Design review: a nanobody against a Haloarcula vallismortis protein

The target is the anaphase-promoting complex subunit 2 C-terminal domain-containing protein of Haloarcula vallismortis, possibly just one domain of it.

Target sequence: MIDGEQDLQELVVSIVESEDAVAVTAGLISQRMENRHGVEKDRRELREFLDGLVEEDVLEYNHGEYGEYTIPE

Starting nanobody: QVQLVESGGGLVRPGGSLRLSCAASGSIKRIIYMGWYRQAPGKQRELVARITSSGRTKYADSVKGRFTISRDNAKNAVYLQMNSLKPEDTAVYYCNALIITPEARTYWGQGTQVTVSS

Structure prediction before any mutation:
């Protein structure tokens, strides 16, 4: 259990869950973190964190014209 | 509001087996993962096993081949079958889950003691 990682995981998954009608890119996640929750994260660090969540099967990454994140079924 | 309730701990001799259970109750929209951590006196809490909603599992190296995690989605429950137990497995075992209720939150159980001793 890692304190900062747990809080960030909760926030990111909450954002992805709440955006079920739109493509959820890393950019959108970053924008929601900043605009709705006041959380700023370096884009490279955020991307690395998101990649980790995909590796752990917490999120799914979908290729296409734009990469997007979803909650696995 | 969500609660995680563990059961199945106890005292067992080396080489024995125990099965831990954990059930999530409350207003649950979706469970992202459930799993088990353990903490021995004087040590940091460590991941033992985790299973995601898609069924993917992860194990600590120290338990691979001896412990098996499984789930029952209908009951919102996770189980840890612990075989070939060693004194080093002695710890308090905590159920852990990431659950959406509408926001994602991390939940922990109260813990159940597992003691492996002659």
């Amino acid at each position: 259990m890692i304190d900062g990682e747990q809080d960030l995981q909760e926030l990111v998954v909450s954002i992805v869950e709440s955006e079920d009608a739109v493509a959820v890119t890393a950019g959108l996640i970053s924008q929601r973190m900043e605009n709705r929750h006041g959380v700023e994260k370096d884009r490279r660090e955020l991307r690395e964190f998101l990649d980790g969540l995909v590796e752990e099967d917490v999120l799914e990454y979908n290729h296409g014209e734009y990469g997007e994140y979803t909650i696995p079924e | 509001q969500v609660q995680l309730v563990e059961s199945g701990g106890g005292l067992v001799r080396p080489g024995g087996s125990l099965r831990l259970s954990c059930a999530a109750s409350g207003s649950i929209k979706r469970i992202i993962y459930m799993g088990w951590y353990r903490q021995a006196p004087g040590k940091q809490r460590e991941l033992v096993a985790r299973i995601t909603s898609s069924g993917r599992t992860k194990y600590a190296d120290s338990v691979k081949g001896r412990f098996t995690i499984s789930r029952d989605n209908a009951k919102n429950a996770v189980y840890l079958q612990m075989n070939s137990l060693k004194p080093e497995d002695t710890a308090v075992y905590y159920c852990n889950a990431l659950i959406i209720t509408p926001e994602a939150r991390t939940y922990w159980g109260q813990g159940t003691q597992v003691t492996v001793s002659s």

The 118-residue starting design sits on a largely acidic surface. Its CDR3 lies along the target helix carrying Gln6, Gln9, Glu10, Val13, Ser14 and Glu17. CDR2 faces target Glu56 and Asp57, where a helix gives way to a loop, while CDR1 reaches target Gln9, Glu17, Val58 and Ile71. Numbering is sequential along each chain and follows no antibody scheme.

All structures here are predicted, and every binding verdict is computed from them rather than measured. Each candidate makes replacements in the nanobody and is compared with the template, the best design so far.

1. Ala104→Pro + Arg105→Asn, in CDR3. Ala104 packs against target Glu10 and Val13 and hydrogen-bonds through its backbone to Ser14; Arg105 only grazes Glu10 and Ser14. The pair seems to hurt predicted binding badly, and no reliable pose emerges. Proline lacks a backbone NH and restricts the loop, which may be the trouble, though Asn105 could contribute.

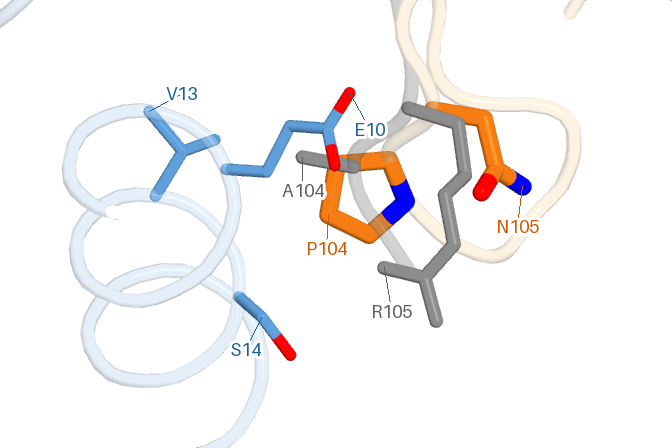
Ala104→Pro + Arg105→Asn near target Glu10, Val13 and Ser14, with old side chains gray, new ones orange and target residues blue. Dashes in these pictures mark polar contacts in a single prediction; a bond that most other predictions lack is treated as absent in the text.

2. Tyr33→Arg, in CDR1. The tyrosine hydrogen-bonds to target Gln9 and packs against Gln9 and Val58. This variant is predicted to be a weaker binder than the template. Arginine keeps the hydrogen bond but loses the packing, suggesting that the ring supplies something a flexible, charged chain cannot.

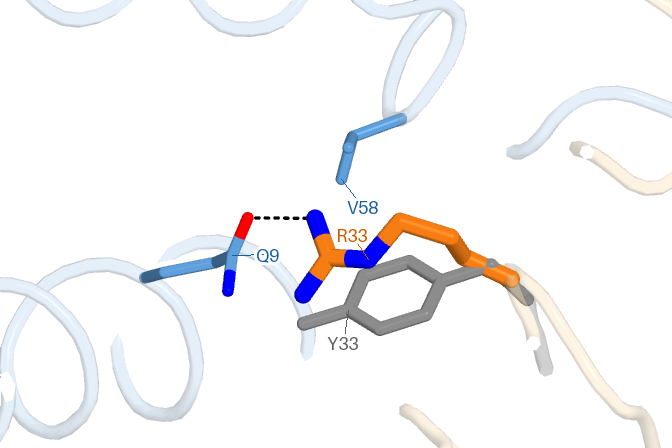
Tyr33→Arg beside target Gln9 and Val58.

3. Leu98→Phe + Ile100→Arg, in CDR3. Leu98 rests on target Gln9, and Ile100 on Val13 and Glu17. The bottom line is poorer predicted binding. The model cannot place this candidate with confidence; either the bulkier ring or a charge beside target Val13 might spoil the fit.

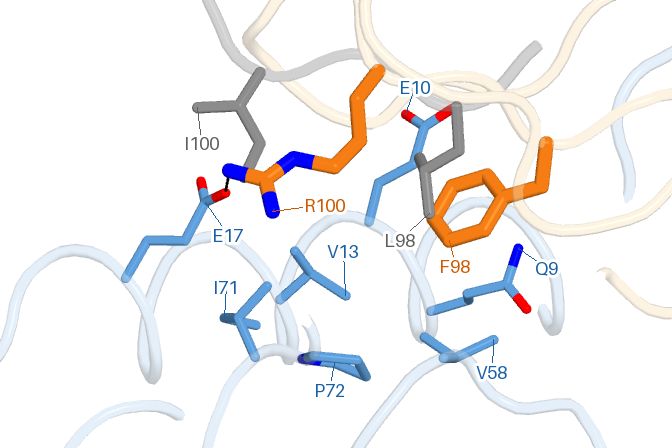
Leu98→Phe + Ile100→Arg amid target Gln9, Val13, Glu17 and their neighbors.

4. Tyr33→Thr + Arg50→Ser. Tyr33 engages target Gln9 and Val58, while Arg50 in CDR2 forms a salt bridge with target Glu56. These replacements appear very damaging to modelled binding, leaving the pose uncertain. Both shorter side chains probably fall short of their partners, but their effects cannot be separated.

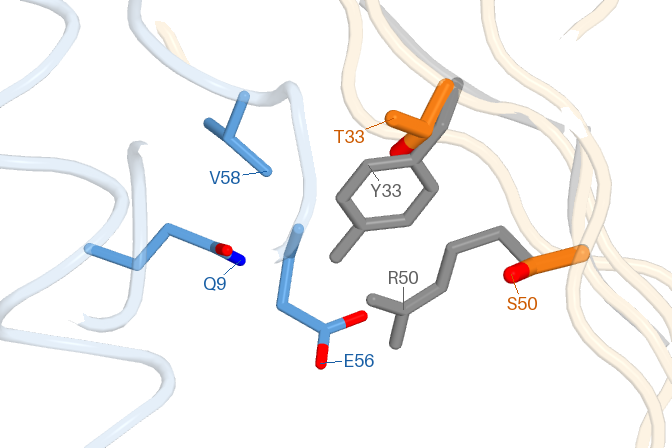
Tyr33→Thr + Arg50→Ser, overlaid on the template's pose, with target Gln9, Glu56 and Val58.

5. Tyr33→His + Pro102→Asn. Tyr33 lies against target Gln9 and Val58; Pro102 in CDR3 just brushes target Glu17. The candidate is expected to bind more weakly. His33 retains the Gln9 hydrogen bond without the packing, Asn102 finds no lasting partner, and Ala104 adds packing on target Ser14. As with Arg33, the hydrogen bond alone seems insufficient, though removing the proline may also loosen the loop.

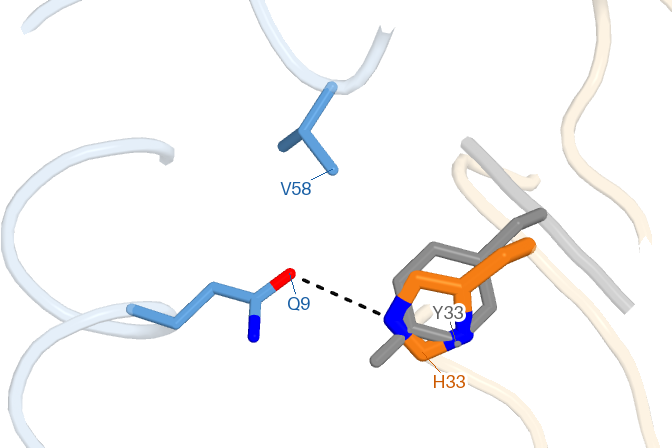
Tyr33→His beside target Gln9 and Val58.

6. Arg30→Lys + Lys58→Tyr. Arg30 in CDR1 packs against target Ile71; Lys58 in CDR2 packs against target Glu56 and forms a salt bridge with it. The net result is improved predicted binding, and this becomes the template. Lys30 packs on target Ile71 and Glu73 and hydrogen-bonds to the backbone of Pro72 and Glu73, while Ile100 also reaches Ile71. Tyr58 makes no stable contact. A better hold on the target's C-terminal tail plausibly outweighs the lost bridge, although neither replacement is tested alone.

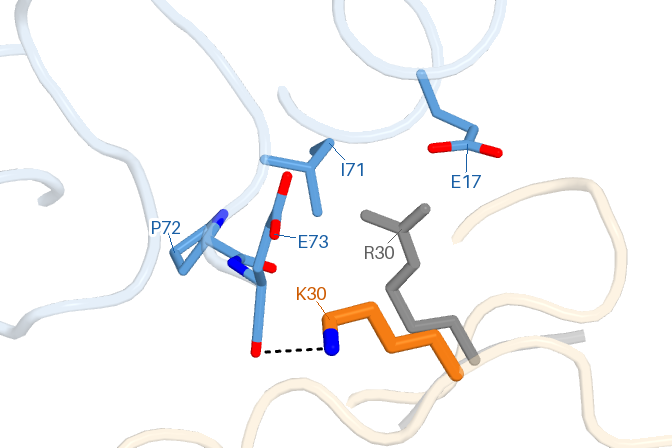
Arg30→Lys with target Glu17, Ile71, Pro72 and Glu73.

7. Ile32→Leu + Ala104→Met. Ile32 in CDR1 leans on target Val58, and Ala104 sits against target Glu10, Val13 and Ser14. The pair seems to harm predicted binding severely, and no dependable pose is found. Methionine may be too long for the space against the helix, or leucine's different branching may upset CDR1.

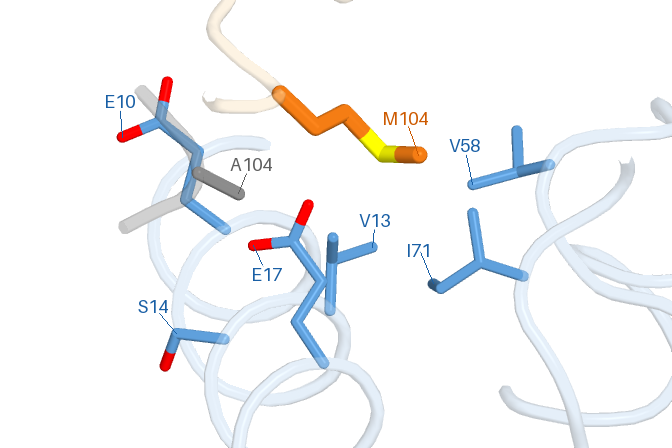
Ala104→Met amid target Glu10, Val13, Ser14 and Glu17.

8. Tyr33→Arg, now on the Lys30/Tyr58 template. Here the tyrosine hydrogen-bonds to target Gln9 and packs against Val58. The variant is a much weaker binder in the model. Arginine preserves the hydrogen bond and adds a salt bridge to target Glu56, but leaves Val58. Apparently a new charge pair cannot make up for the ring's packing.

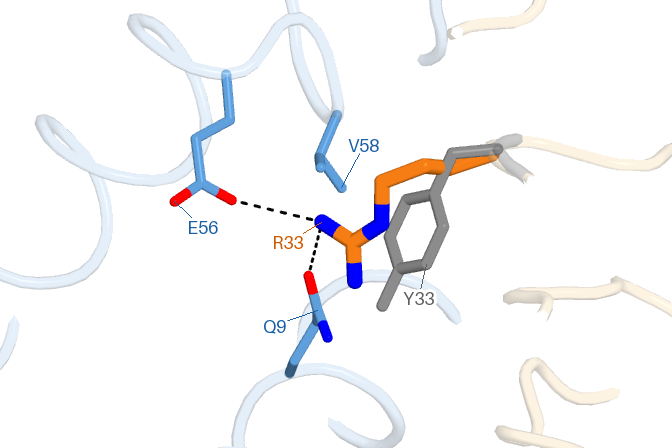
Tyr33→Arg with target Gln9, Glu56 and Val58.

9. Lys30→Glu + Ile32→Gly. Lys30 holds the target's tail from Ile71 to Glu73, and Ile32 touches target Val58. The upshot is far poorer predicted binding, with no trustworthy pose. Glutamate would bring negative charge toward an acidic tail, and glycine removes a hydrophobic side chain; either could be responsible.

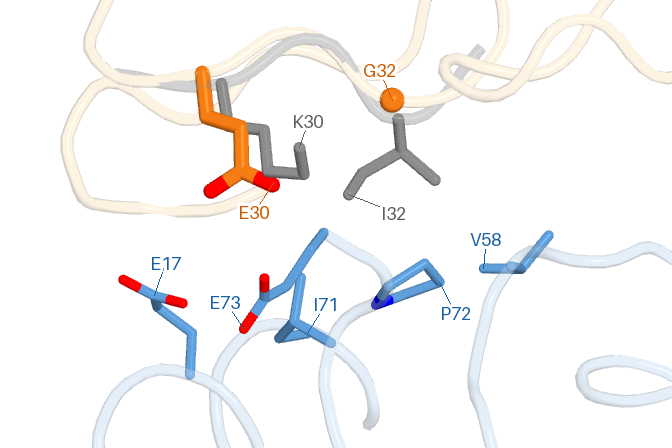
Lys30→Glu + Ile32→Gly, overlaid on the template's pose, near target Val58, Ile71, Pro72 and Glu73.

10. Tyr58→Lys + Arg105→Gly. Tyr58 has no consistent partner, and Arg105 skims target Glu10 and Ser14. Together they seem to hurt computed binding greatly. Lys58 regains its salt bridge to target Glu56, Gly105 scarcely reaches Glu10, and Lys30 loses its hydrogen bond to the target Glu73 backbone. These contacts hardly explain so large a drop; glycine may make CDR3 too flexible.

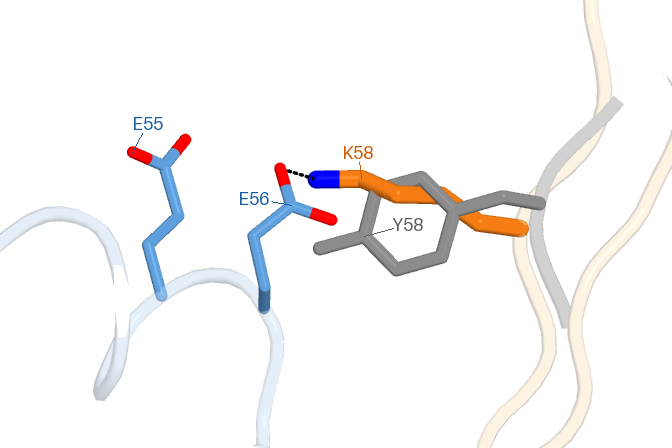
Tyr58→Lys near target Glu55 and Glu56.

11. Glu103→Arg, in CDR3. The glutamate makes only glancing contact with target Ser14. This variant is predicted to bind about as well as the template, which stays unchanged. Arginine is equally peripheral, so reversing a charge seems to achieve little without a partner to pair with.

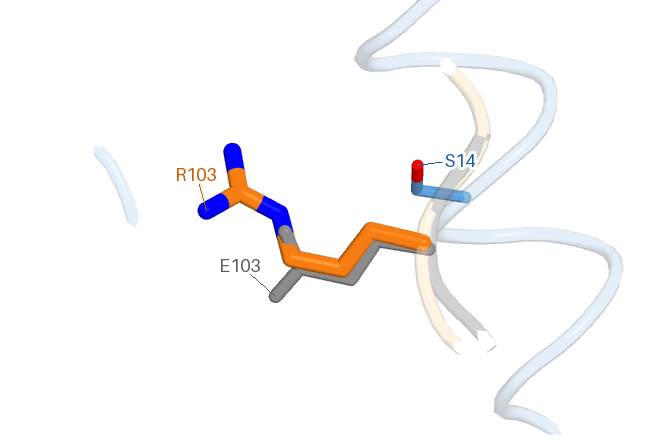
Glu103→Arg near target Ser14.

12. Ser54→Arg, in CDR2. The serine hydrogen-bonds to target Asp57. The verdict is improved predicted binding, and Arg54 joins the template. It forms salt bridges with target Asp57 and with Glu60 on a strand, and packs against Pro72. The gain belongs to this replacement alone, probably because arginine's length and broad charged end span acids that serine cannot.

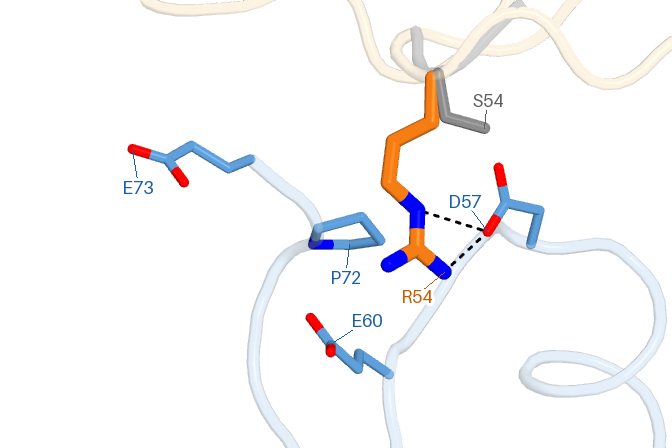
Ser54→Arg with target Asp57, Glu60, Pro72 and Glu73.

13. Ser53→Leu + Ile100→Lys. Ser53 in CDR2 lightly touches target Pro72 and Glu73; Ile100 packs against target Val13, Glu17 and Ile71. The pair looks very harmful to predicted binding, and the placement becomes unreliable. As in candidate 3, a charge enters a largely hydrophobic spot, though Leu53 might also crowd the tail.

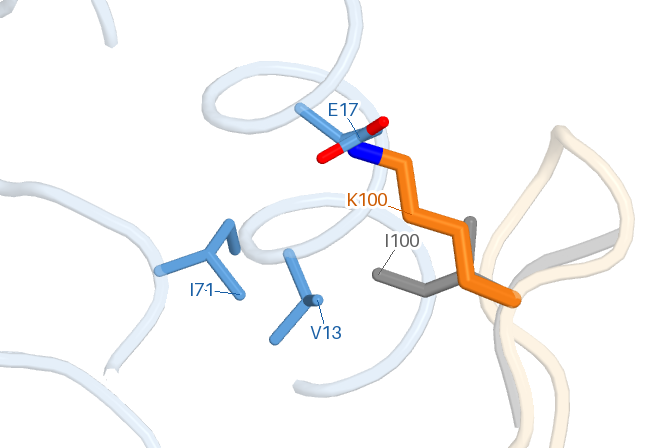
Ile100→Lys, overlaid on the template's pose, with target Val13, Glu17 and Ile71.

14. Tyr58→Lys + Glu103→Pro. Tyr58 still lacks a regular contact, and Glu103 grazes target Ser14. The candidate is predicted to be a stronger binder and becomes the template. Lys58 restores the salt bridge to target Glu56; Pro103 stays marginal, and Ala104 stops packing on target Glu10. The bridge, a stiffer CDR3 or both may help. Since Lys58 is accommodated here, Gly105 looks the likelier culprit in candidate 10.

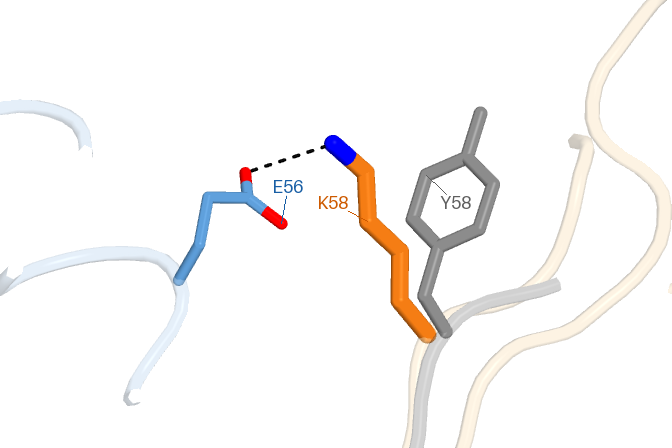
Tyr58→Lys beside target Glu56.

15. Arg54→Asn + Thr106→Ser. Arg54 engages target Asp57, Glu60 and Pro72; Thr106 in CDR3 packs on target Gln6 and hydrogen-bonds to Glu10 through backbone and side chain. The outcome is much poorer modelled binding. Ser106 keeps those contacts and adds a hydrogen bond to Gln6, but Asn54 hardly reaches the target. Thr52 loses its hydrogen bond to target Asp57, while Arg56 forms a salt bridge there. Losing Arg54's interactions is the likelier cause.

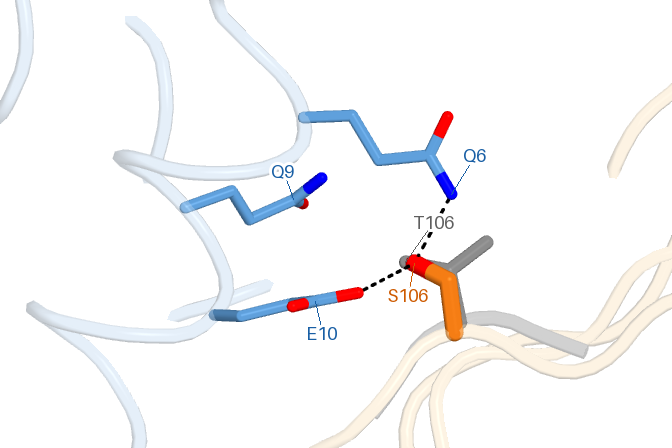
Thr106→Ser with target Gln6, Gln9 and Glu10.

16. Arg54→Lys + Pro103→Ala. Arg54 bridges target Asp57 and Glu60 and rests on Pro72; Pro103 brushes target Ser14. These replacements seem to weaken predicted binding. Lys54 keeps the Glu60 bridge but merely packs on Asp57 and leaves Pro72, while Ala103 remains peripheral. Arg56 pairs with target Asp57, and Lys30 packs on Glu73. Lysine's smaller charged end may span the acids less well, though the lost proline could also matter.

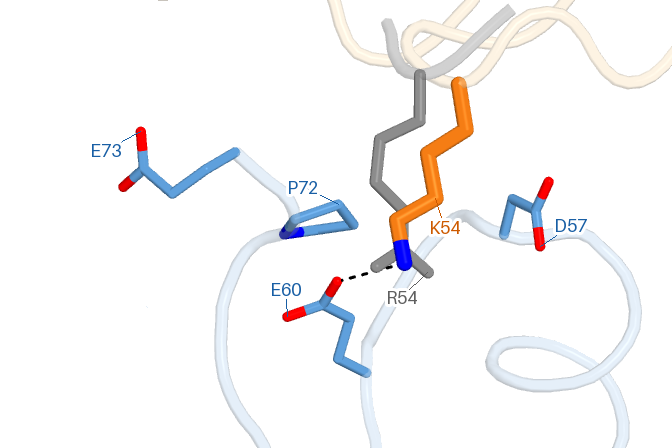
Arg54→Lys with target Asp57, Glu60, Pro72 and Glu73.

17. Arg50→Gly + Arg56→Tyr, in CDR2. Arg50 forms a salt bridge with target Glu56, and Arg56 packs against target Asp57. The variant is expected to bind less well. Gly50 loses contact, Tyr56 packs on target Glu56 and Asp57, and Arg54 adds packing on Glu73. The extra packing apparently cannot offset removing positive charge from this acidic patch.

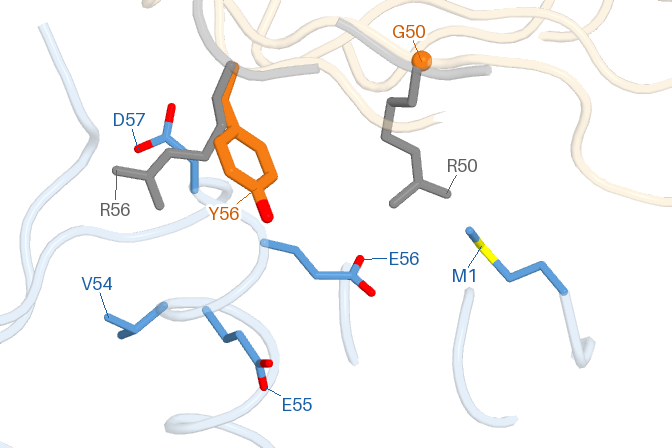
Arg50→Gly + Arg56→Tyr near target Val54, Glu55, Glu56 and Asp57.

18. Arg56→Lys + Ala104→Tyr. Arg56 lies on target Asp57; Ala104 packs on target Val13 and hydrogen-bonds through its backbone to Ser14. The bottom line is far poorer predicted binding. Lys56 stays on Asp57 and hydrogen-bonds to the target Glu55 backbone. Tyr104 packs on target Ser14 and Glu17 and hydrogen-bonds to Glu17, but gives up alanine's contacts. The ring probably prevents a close approach to the helix, though Lys56 is not ruled out.

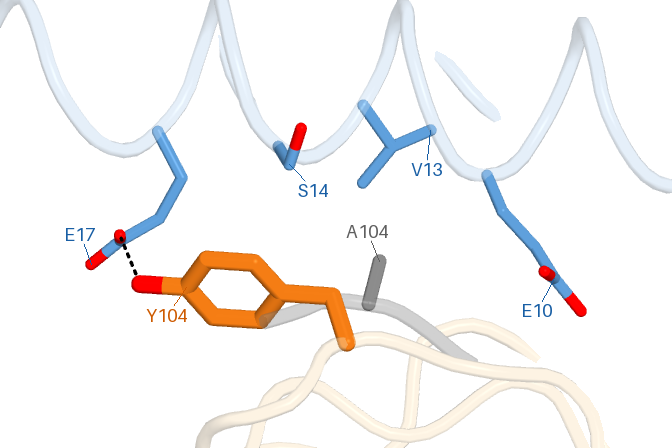
Ala104→Tyr with target Glu10, Val13, Ser14 and Glu17.

19. Arg56→Val + Leu98→Ile. Arg56 packs against target Asp57, and Leu98 against target Gln9. The pair seems to hurt predicted binding substantially. Both contacts survive, but others shift: Ile32 reaches target Val13, and Tyr37 and Arg50 hydrogen-bond to target Gln6 and Gln9, respectively. Meanwhile Lys29 loses its salt bridge to target Glu17, Ile100 leaves Val13, and Ala104 loses its bond to Ser14. Either replacement may have nudged the nanobody along the helix.

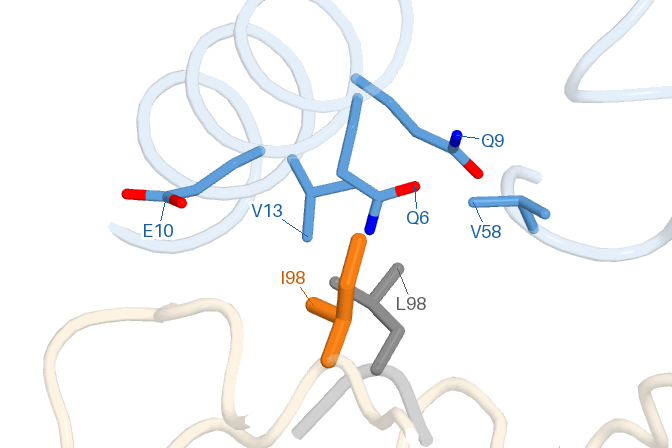
Leu98→Ile amid target Gln6, Gln9, Glu10, Val13 and Val58.

The best design overall is candidate 14, which differs from the start by Arg30→Lys + Ser54→Arg + Glu103→Pro, with the original Lys58 restored. Its interface is confidently modelled, and it is predicted to bind far better than the starting design.

Final sequence: QVQLVESGGGLVRPGGSLRLSCAASGSIKKIIYMGWYRQAPGKQRELVARITSRGRTKYADSVKGRFTISRDNAKNAVYLQMNSLKPEDTAVYYCNALIITPPARTYWGQGTQVTVSS

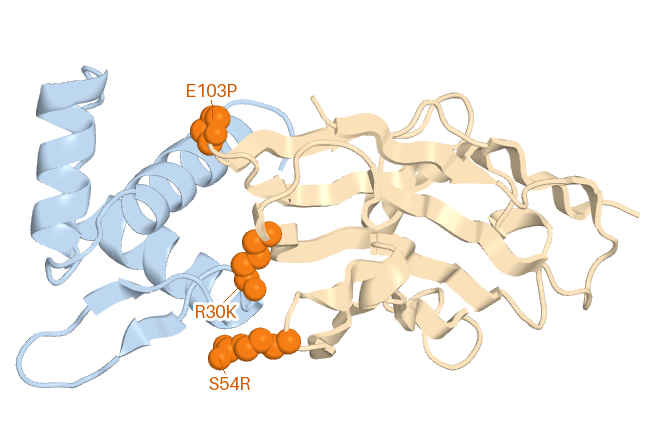
The whole final complex, target pale blue and binder pale orange, with side chains that differ from the start as orange spheres.

Against this target, the predictions favor positive charge placed where it can reach an acid. The clearest case is binder Arg54, spanning target Asp57 and Glu60. Binder Arg50 and Lys58 pair with target Glu56, Arg56 lies on Asp57 beside the hydrogen-bonding Thr52, Lys29 pairs with Glu17, and Lys30 holds the tail at Ile71 and Pro72.

Between these charges, the predictions favor a close, uncharged fit: binder Tyr33 on target Gln9 and Val58, Ile32 on Val58, Leu98 on Gln9, and Ile100 on Val13 and Ile71. A small residue at binder position 104 and hydrogen bonding from Thr106 appear to seat CDR3 against the helix, while position 103 is more tolerant.

The models argue against arginine at binder position 33. Less certainly, because these come from paired replacements, they disfavor charge at 100, bulk or proline at 104, glycine at 105, an acid at 30, and stripping CDR2 of its arginines.